Sixteen Rounds of Swaps at a Nanobody Interface with a FeoA-like DomainThe target is a ferrous iron transporter FeoA-like domain-containing protein from Bacillota, and the binder is a nanobody. Residues are numbered sequentially along each chain as shown, not by an antibody scheme.

Target sequence: MSLSEIQIGQEATVRKIDLNLQTMHRLRALGMLEGTKVKVIQKKKNGTLVINLRGTRFALGKQISQNIEVSV

Starting nanobody: QVQLVETGGGLVQAGGSLRLSCVASGGTFSVYPDGWFRQAPGKERDFVAGIFWDDGTTYYQDSVKGRFTISRDNAKNTVYLQMNSLKPEDTAVYYCKAKQRTNSPDIPYNIVWGRGTLVTVSS

In silico complex, binder last:
Amino acid sequence: MSLSEIQIGQEATVRKIDLNLQTMHRLRALGMLEGTKVKVIQKKKNGTLVINLRGTRFALGKQISQNIEVSV
Amino acid sequence: QVQLVETGGGLVQAGGSLRLSCVASGGTFSVYPDGWFRQAPGKERDFVAGIFWDDGTTYYQDSVKGRFTISRDNAKNTVYLQMNSLKPEDTAVYYCKAKQRTNSPDIPYNIVWGRGTLVTVSS
Repeated sequence: MSLSEIQIGQEATVRKIDLNLQTMHRLRALGMLEGTKVKVIQKKKNGTLVINLRGTRFALGKQISQNIEVSV
Repeated sequence: QVQLVETGGGLVQAGGSLRLSCVASGGTFSVYPDGWFRQAPGKERDFVAGIFWDDGTTYYQDSVKGRFTISRDNAKNTVYLQMNSLKPEDTAVYYCKAKQRTNSPDIPYNIVWGRGTLVTVSS
């Protein structure tokens, strides 16, 4: 499943990041690797997710979150 | 246009079984059915079962582990959900989910949803 499909308040484990090289490197530099746990804090009307990653919050666009594969 | 069509829903007594099928058809891009979600009345759509397309690993929501089995038939571009030992709490509309390949190198996949199939489990 993708990160975009996770309910608010749920935690998921990152399995694969299927994005362009620049975006993938940015996410990895923020600590998003295979096996990293992330929690969805908020979902905005335009599909933007606010996630918690290792205690830090940041926003992901819908198209980015749809290309991050996770498991629950 | 890509369409996902779920079949196999219906009314069943508690303890019974159903097998859902999801077939992807249409469109000019590759479509990879890879999961099942459900939505009970008044609730958000919730994950049920998934299969990673790359290695075939399956994973399940805890409440369905040991009762539900996801599988796929790559030749038919179809995913199945075998639902055993059904409970009234499993009553929901079940949705198939797929990844669809885009022509964008930056955003390689979109998410596609089926129309859903109703499963009703009576006590």

Every structure and every effect on binding described here was computed from models, and none of it has been tested at the bench.

The first round made the swap I111R in CDR3, the long third loop of the nanobody. Predicted affinity rose. In the starting design, I111 rested against the target's Q66 and little else. The modeled arginine kept that contact, reached the target's M1 and S2, and formed a salt bridge with the target's E5, while the binder's W113 lost its own contact with E5. A likely reason for the gain is charge: a positive side chain suits an acidic residue in a way isoleucine cannot. The design with R111 became the parent sequence.

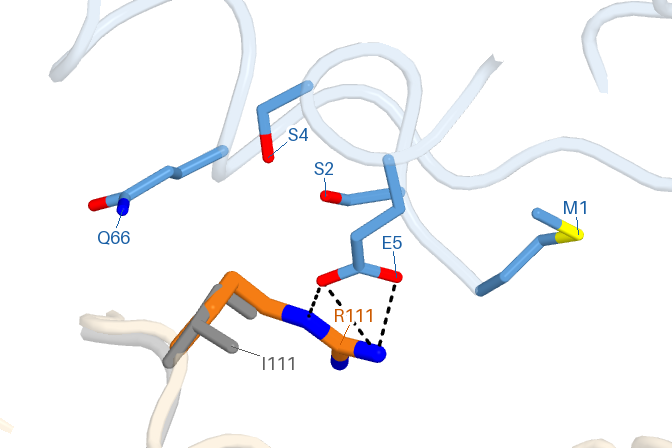
I111R, with the old side chain in gray, the new one in orange and the target's residues, including M1, S2, E5 and Q66, in blue. The close-ups each come from a single predicted structure, whose polar contacts are dashed; the text counts only contacts that most of the models share.

Round two tested I107V, also in CDR3, and predicted affinity was essentially unchanged. I107 lay against the target's Q63, and V107 did the same. Both side chains are greasy and similar in size, which probably explains why the exchange made so little difference. The parent sequence stayed as it was.

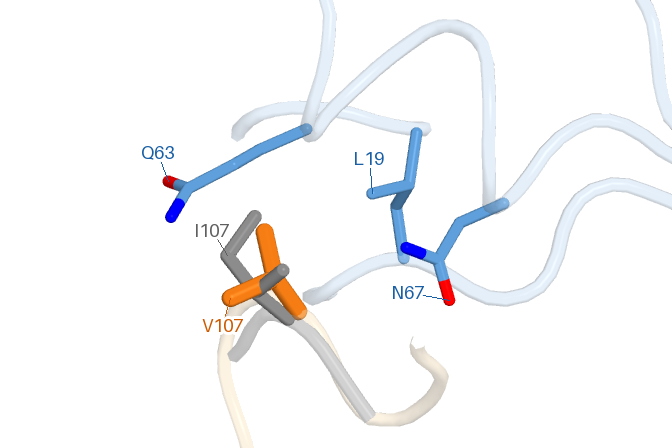
I107V, shown with the target's L19, Q63 and N67.

Three swaps were combined in the next round: F52M in CDR2, with K99R and I107V in CDR3. Predicted affinity fell steeply. In the parent sequence, F52 lay against the target's R15, V70 and S71, and K99 formed a salt bridge with the target's E69. The variant could not be placed reliably on the target, so there are no new contacts to interpret. I107V had been neutral by itself, which points toward F52M, K99R or some combination, but this round cannot say which. The parent sequence was kept.

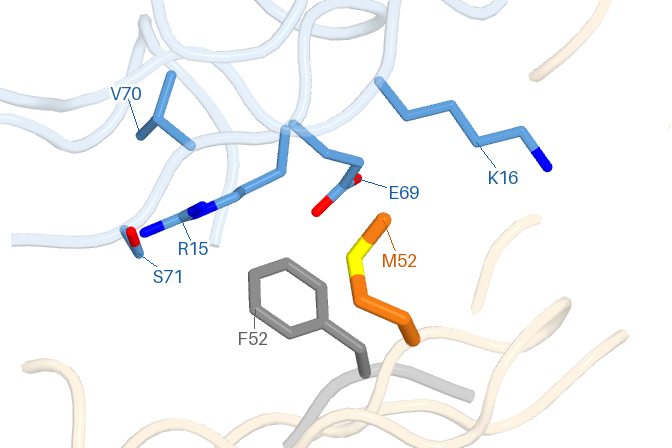
F52M from the triple swap, shown with the target's R15, K16, E69, V70 and S71.

Round four returned to position 52 with F52E alone, and again predicted affinity dropped sharply. The model gave no dependable placement for this variant either. The phenylalanine it replaced had been touching R15, V70 and S71 on the target. Glutamate could in principle attract R15, but it is neither aromatic nor greasy, and its charge is a poor match for V70; that may be why it failed to stand in. The parent sequence did not change.

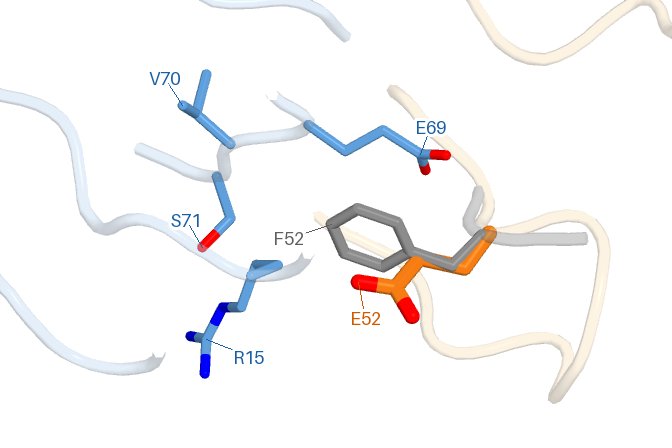
F52E, laid onto the earlier design's pose, with the target's R15, E69, V70 and S71.

The swap Y109N, in CDR3, came next, and it cost a great deal of predicted affinity. Y109 had rested against the target's D18, while its backbone hydrogen-bonded to the target's N67. With asparagine in its place, the model no longer settled on a trustworthy arrangement. Asparagine is much smaller and has no aromatic ring, so a loss of contact surface is a reasonable inference, though the new contacts cannot be checked. The parent sequence carried on.

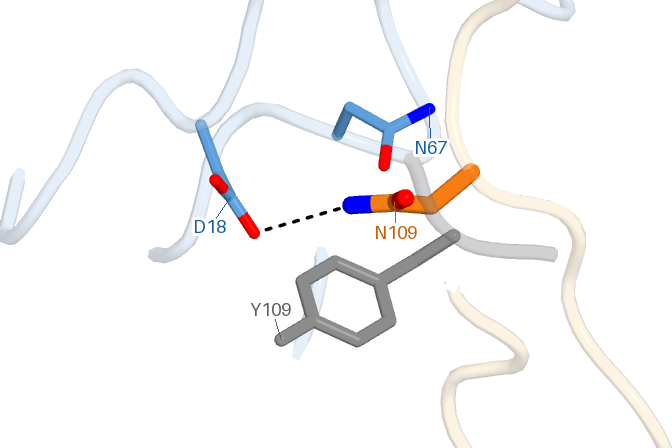
Y109N, shown with the target's D18 and N67.

In round six, Y59Q changed a CDR2 residue, and predicted affinity held about level. The side chain of Y59 had hydrogen-bonded to the backbone of the target's M1 and lain against M1 and S71. Q59 kept the S71 contact and hydrogen-bonded instead to the backbone of V72. Elsewhere, the binder's F52 reached E69 and its D55 formed a salt bridge with R15, while K99 lost its salt bridge with E69. Glutamine is polar, so it could replace one hydrogen bond with another, which may be why little was lost. The swap was not carried forward.

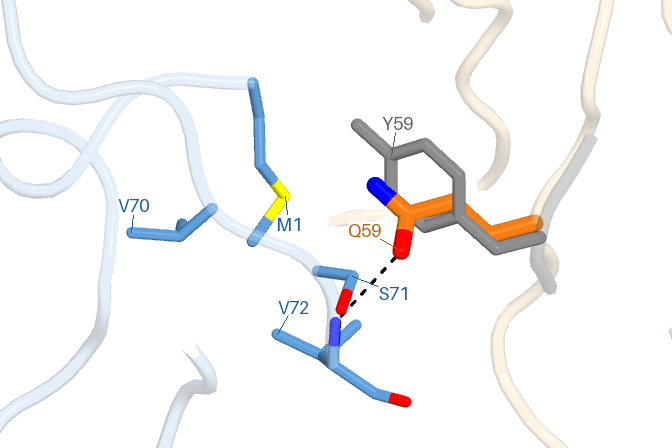
Y59Q, shown with the target's M1, V70, S71 and V72.

The same position was tested again with Y59I, and this time predicted affinity fell. Isoleucine still touched the target's S71, but the contact with M1 and the hydrogen bond to its backbone were gone. The neighboring F52 gained a contact with E69 and gave up the one with S71. The side chain of isoleucine cannot hydrogen-bond, and that probably separates it from the tyrosine and glutamine tried here. The parent sequence remained in place.

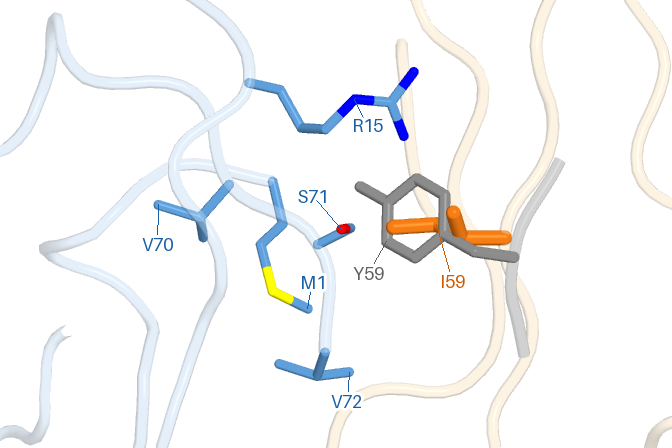
Y59I, shown with the target's M1, R15, V70, S71 and V72.

Round eight made the swap R111G at the position changed in the first round, and predicted affinity declined. R111 had touched the target's M1, S2 and Q66 and paired with E5. Glycine left only a faint contact with Q66. The binder's K99 picked up a salt bridge with D18, but F52 lost its contacts with V70 and S71. Glycine has no side chain to offer either bulk or charge, which fits the result. R111 was retained.

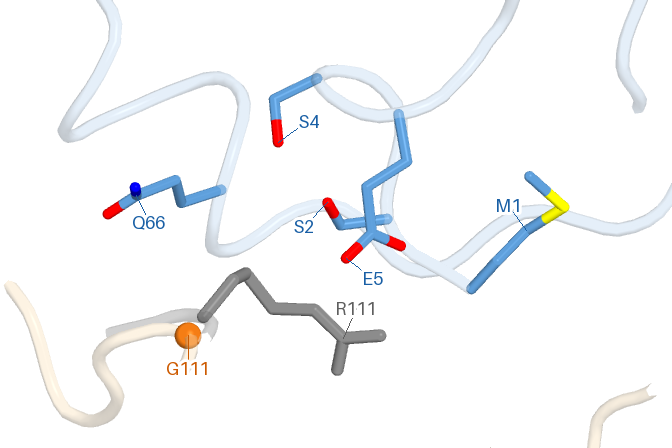
R111G, shown with the target's M1, S2, S4, E5 and Q66.

P108M, in CDR3, followed, and predicted affinity went down. P108 had nestled against the target's D18 and N67, and M108 kept only D18. Methionine is larger than proline and still greasy, so added bulk did not appear to make up for the lost N67 contact. The parent sequence was unchanged.

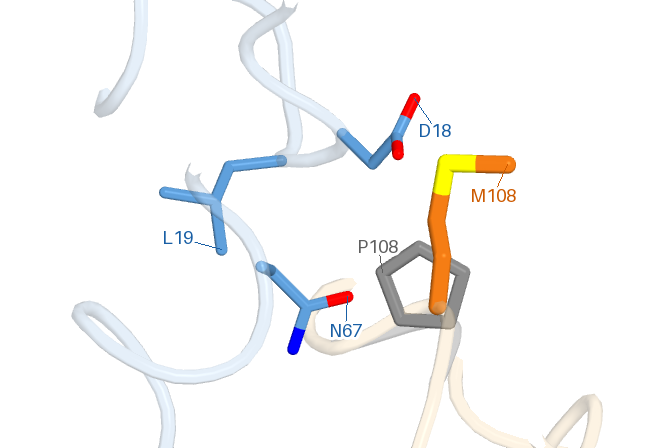
P108M, shown with the target's D18, L19 and N67.

The tenth round made the swap T57F in CDR2, and predicted affinity increased. T57 had made no steady contact with the target; F57 lay against R15. Nearby, the binder's D54 added a contact with K16, and D55 formed a salt bridge with R15. An aromatic ring can sit favorably beside a positively charged arginine, so the new R15 contact is a plausible source of the gain. The design carrying both R111 and F57 became the parent sequence.

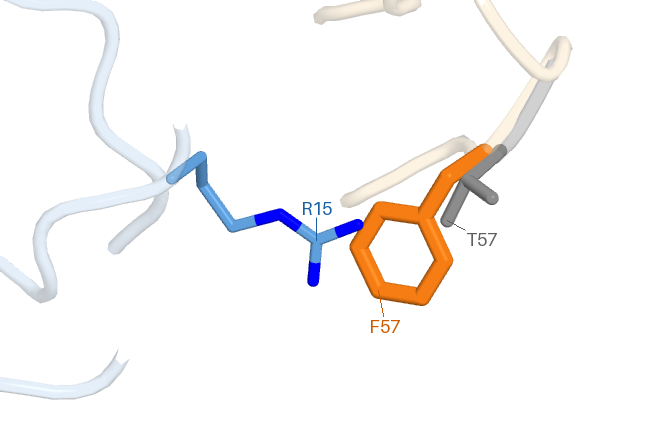
T57F, shown with the target's R15.

Next, R111W was tried in the new background, and predicted affinity fell heavily. W111 still touched the target's S2 and Q66, and its side chain hydrogen-bonded to the backbone of Q66. It lost M1 and the salt bridge with E5. Other changes went with it: the R45 backbone hydrogen bond to Q7 and the F52 contact with V70 disappeared, and the binder's D34 came near E69, another acid. Tryptophan is large but uncharged, so it could not replace the arginine's pairing with E5. The parent sequence stood.

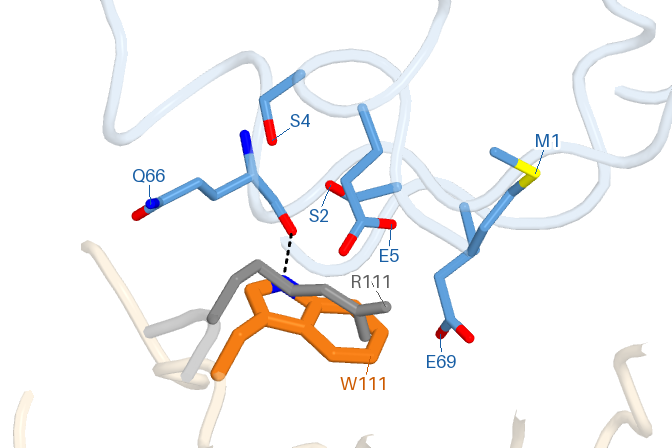
R111W, shown with the target's M1, S2, S4, E5, Q66 and E69.

With P108T, position 108 was tested a second time, and the predicted loss of affinity was large. Threonine kept a contact with the target's D18 and added a side-chain hydrogen bond to its backbone, but N67 was lost, as it had been with methionine. The binder's R111 gained a hydrogen bond to the backbone of Q66 while losing M1 and its salt bridge with E5, and D34 again sat near E69. The new hydrogen bond evidently did not compensate, and the loss at R111 may account for part of the drop. P108 was kept.

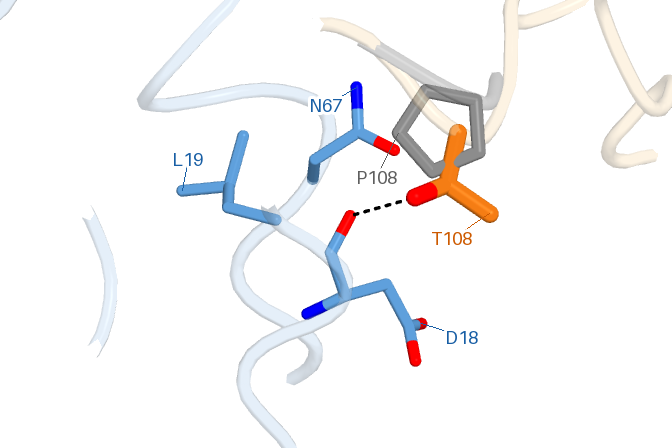
P108T, shown with the target's D18, L19 and N67.

R111I put the original isoleucine back at position 111, now alongside F57. Predicted affinity fell steeply. Of the arginine's contacts, only the one with the target's Q66 survived. The D54 contact with K16, the D55 salt bridge with R15 and the Y59 hydrogen bond to the backbone of V70 also vanished, and D34 lay close to E69. As in the first round, the likely difference is that isoleucine has no charge with which to pair with E5. The parent sequence kept its arginine.

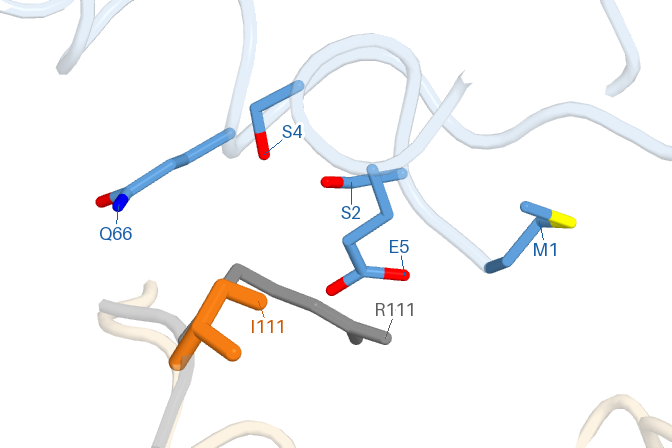
R111I, shown with the target's M1, S2, S4, E5 and Q66.

Round fourteen tested F52M without any companion swap, and predicted affinity decreased. F52 had touched the target's R15, E69, V70 and S71; M52 kept the first two and lost the others. The binder's R111 gained a hydrogen bond to the backbone of Q66 but let go of M1. Methionine is greasy but not aromatic, so it may not cover this patch as well as phenylalanine. F52 stayed.

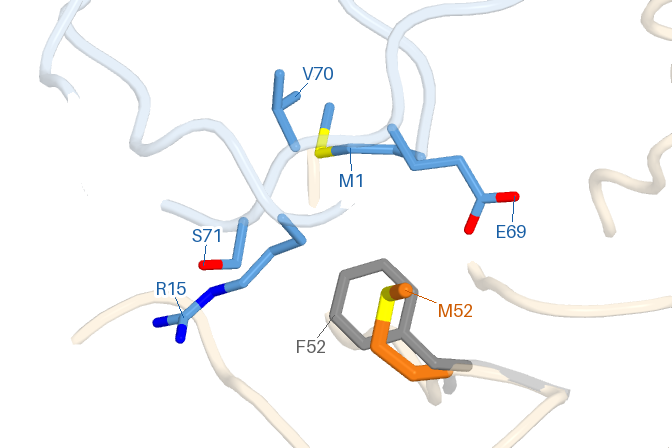
F52M on its own, shown with the target's M1, R15, E69, V70 and S71.

Three swaps then came together: D54W in CDR2, with K97Y and P105N in CDR3. Predicted affinity rose. D54 had paired with the target's K16, whereas W54 lay across R15, K16 and E69. K97 had paired with E5, whereas Y97 touched M1 and E5 and hydrogen-bonded through its side chain to the backbone of S2. P105 had only grazed N20, and N105 made no steady contact. The binder's Y109 also gained contacts with Q66 and N67, while the D55 salt bridge with R15, the F57 contact with R15 and the Y59 hydrogen bond to V70 were lost. Broader aromatic contact may have outweighed the lost charge pairs, but the three swaps were never separated, so none can be credited alone. All three joined the parent sequence.

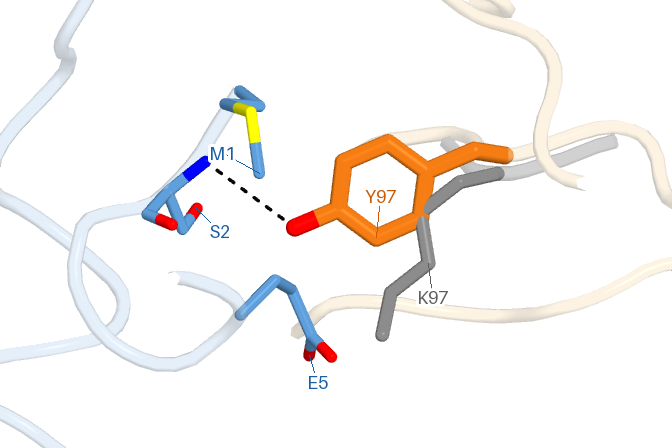
K97Y from the triple swap, shown with the target's M1, S2 and E5.

D34A, in CDR1, was tested next, and predicted affinity fell. D34 sat near the target's E69, so removing one of two negative charges might have been expected to help. A34 made no steady contact of its own. F57 regained R15, Y97 hydrogen-bonded to E5, and K99 hydrogen-bonded to the backbone of Q66, but Y109 lost its hydrogen bonds to E69 and the backbone of Q66, along with its contact with N67. Those losses may explain the drop, though the contacts do not show why D34 would affect Y109. The aspartate was kept.

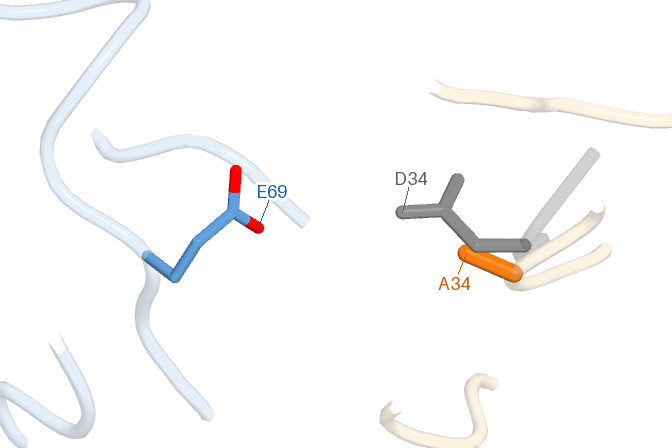
D34A, shown with the target's E69.

The best design overall was therefore the parent sequence from the round before, carrying I111R, T57F, D54W, K97Y and P105N. Its predicted affinity was far higher than that of the starting nanobody.

Best design: QVQLVETGGGLVQAGGSLRLSCVASGGTFSVYPDGWFRQAPGKERDFVAGIFWWDGFTYYQDSVKGRFTISRDNAKNTVYLQMNSLKPEDTAVYYCYAKQRTNSNDIPYNRVWGRGTLVTVSS

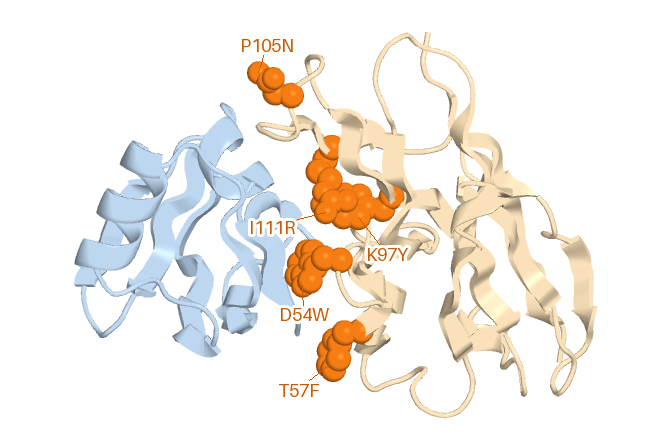
The whole final complex, with the target in pale blue, the nanobody in pale orange and the side chains that differ from the start as orange spheres.

Taken together, the predictions favor a binder that sets aromatic side chains against a mixed patch of greasy and charged residues, and places a positive charge near the target's acids. Position 52 calls for phenylalanine, which covers R15, V70 and S71; methionine was worse and glutamate much worse. Position 111 calls for arginine, since glycine, isoleucine and tryptophan all lowered predicted affinity. Its acidic partner was E5 in the earlier models and E69 in the final one, so the need for a positive charge looks firmer than the choice of partner.

Position 59 seems to need a side chain that can hydrogen-bond to the target's backbone: tyrosine and glutamine were about equal, while isoleucine fell behind. Position 108 favors proline beside N67, as both methionine and threonine lost that contact. Tyrosine is the safer choice at 109, although only asparagine was tried against it. Position 107 tolerates either isoleucine or valine.

Other lessons are less certain. Phenylalanine at 57 helped when introduced, but its contact with R15 was absent from the final model. Tryptophan at 54 and tyrosine at 97 are promising aromatic choices, known only as part of a set with N105. Aspartate at 34 is best left alone, even though its charge seems ill suited to nearby E69. What the predictions advise against is trimming the large side chains at 109 and 111, putting a negative charge at 52, or giving up the positive charge at 111 for bulk alone.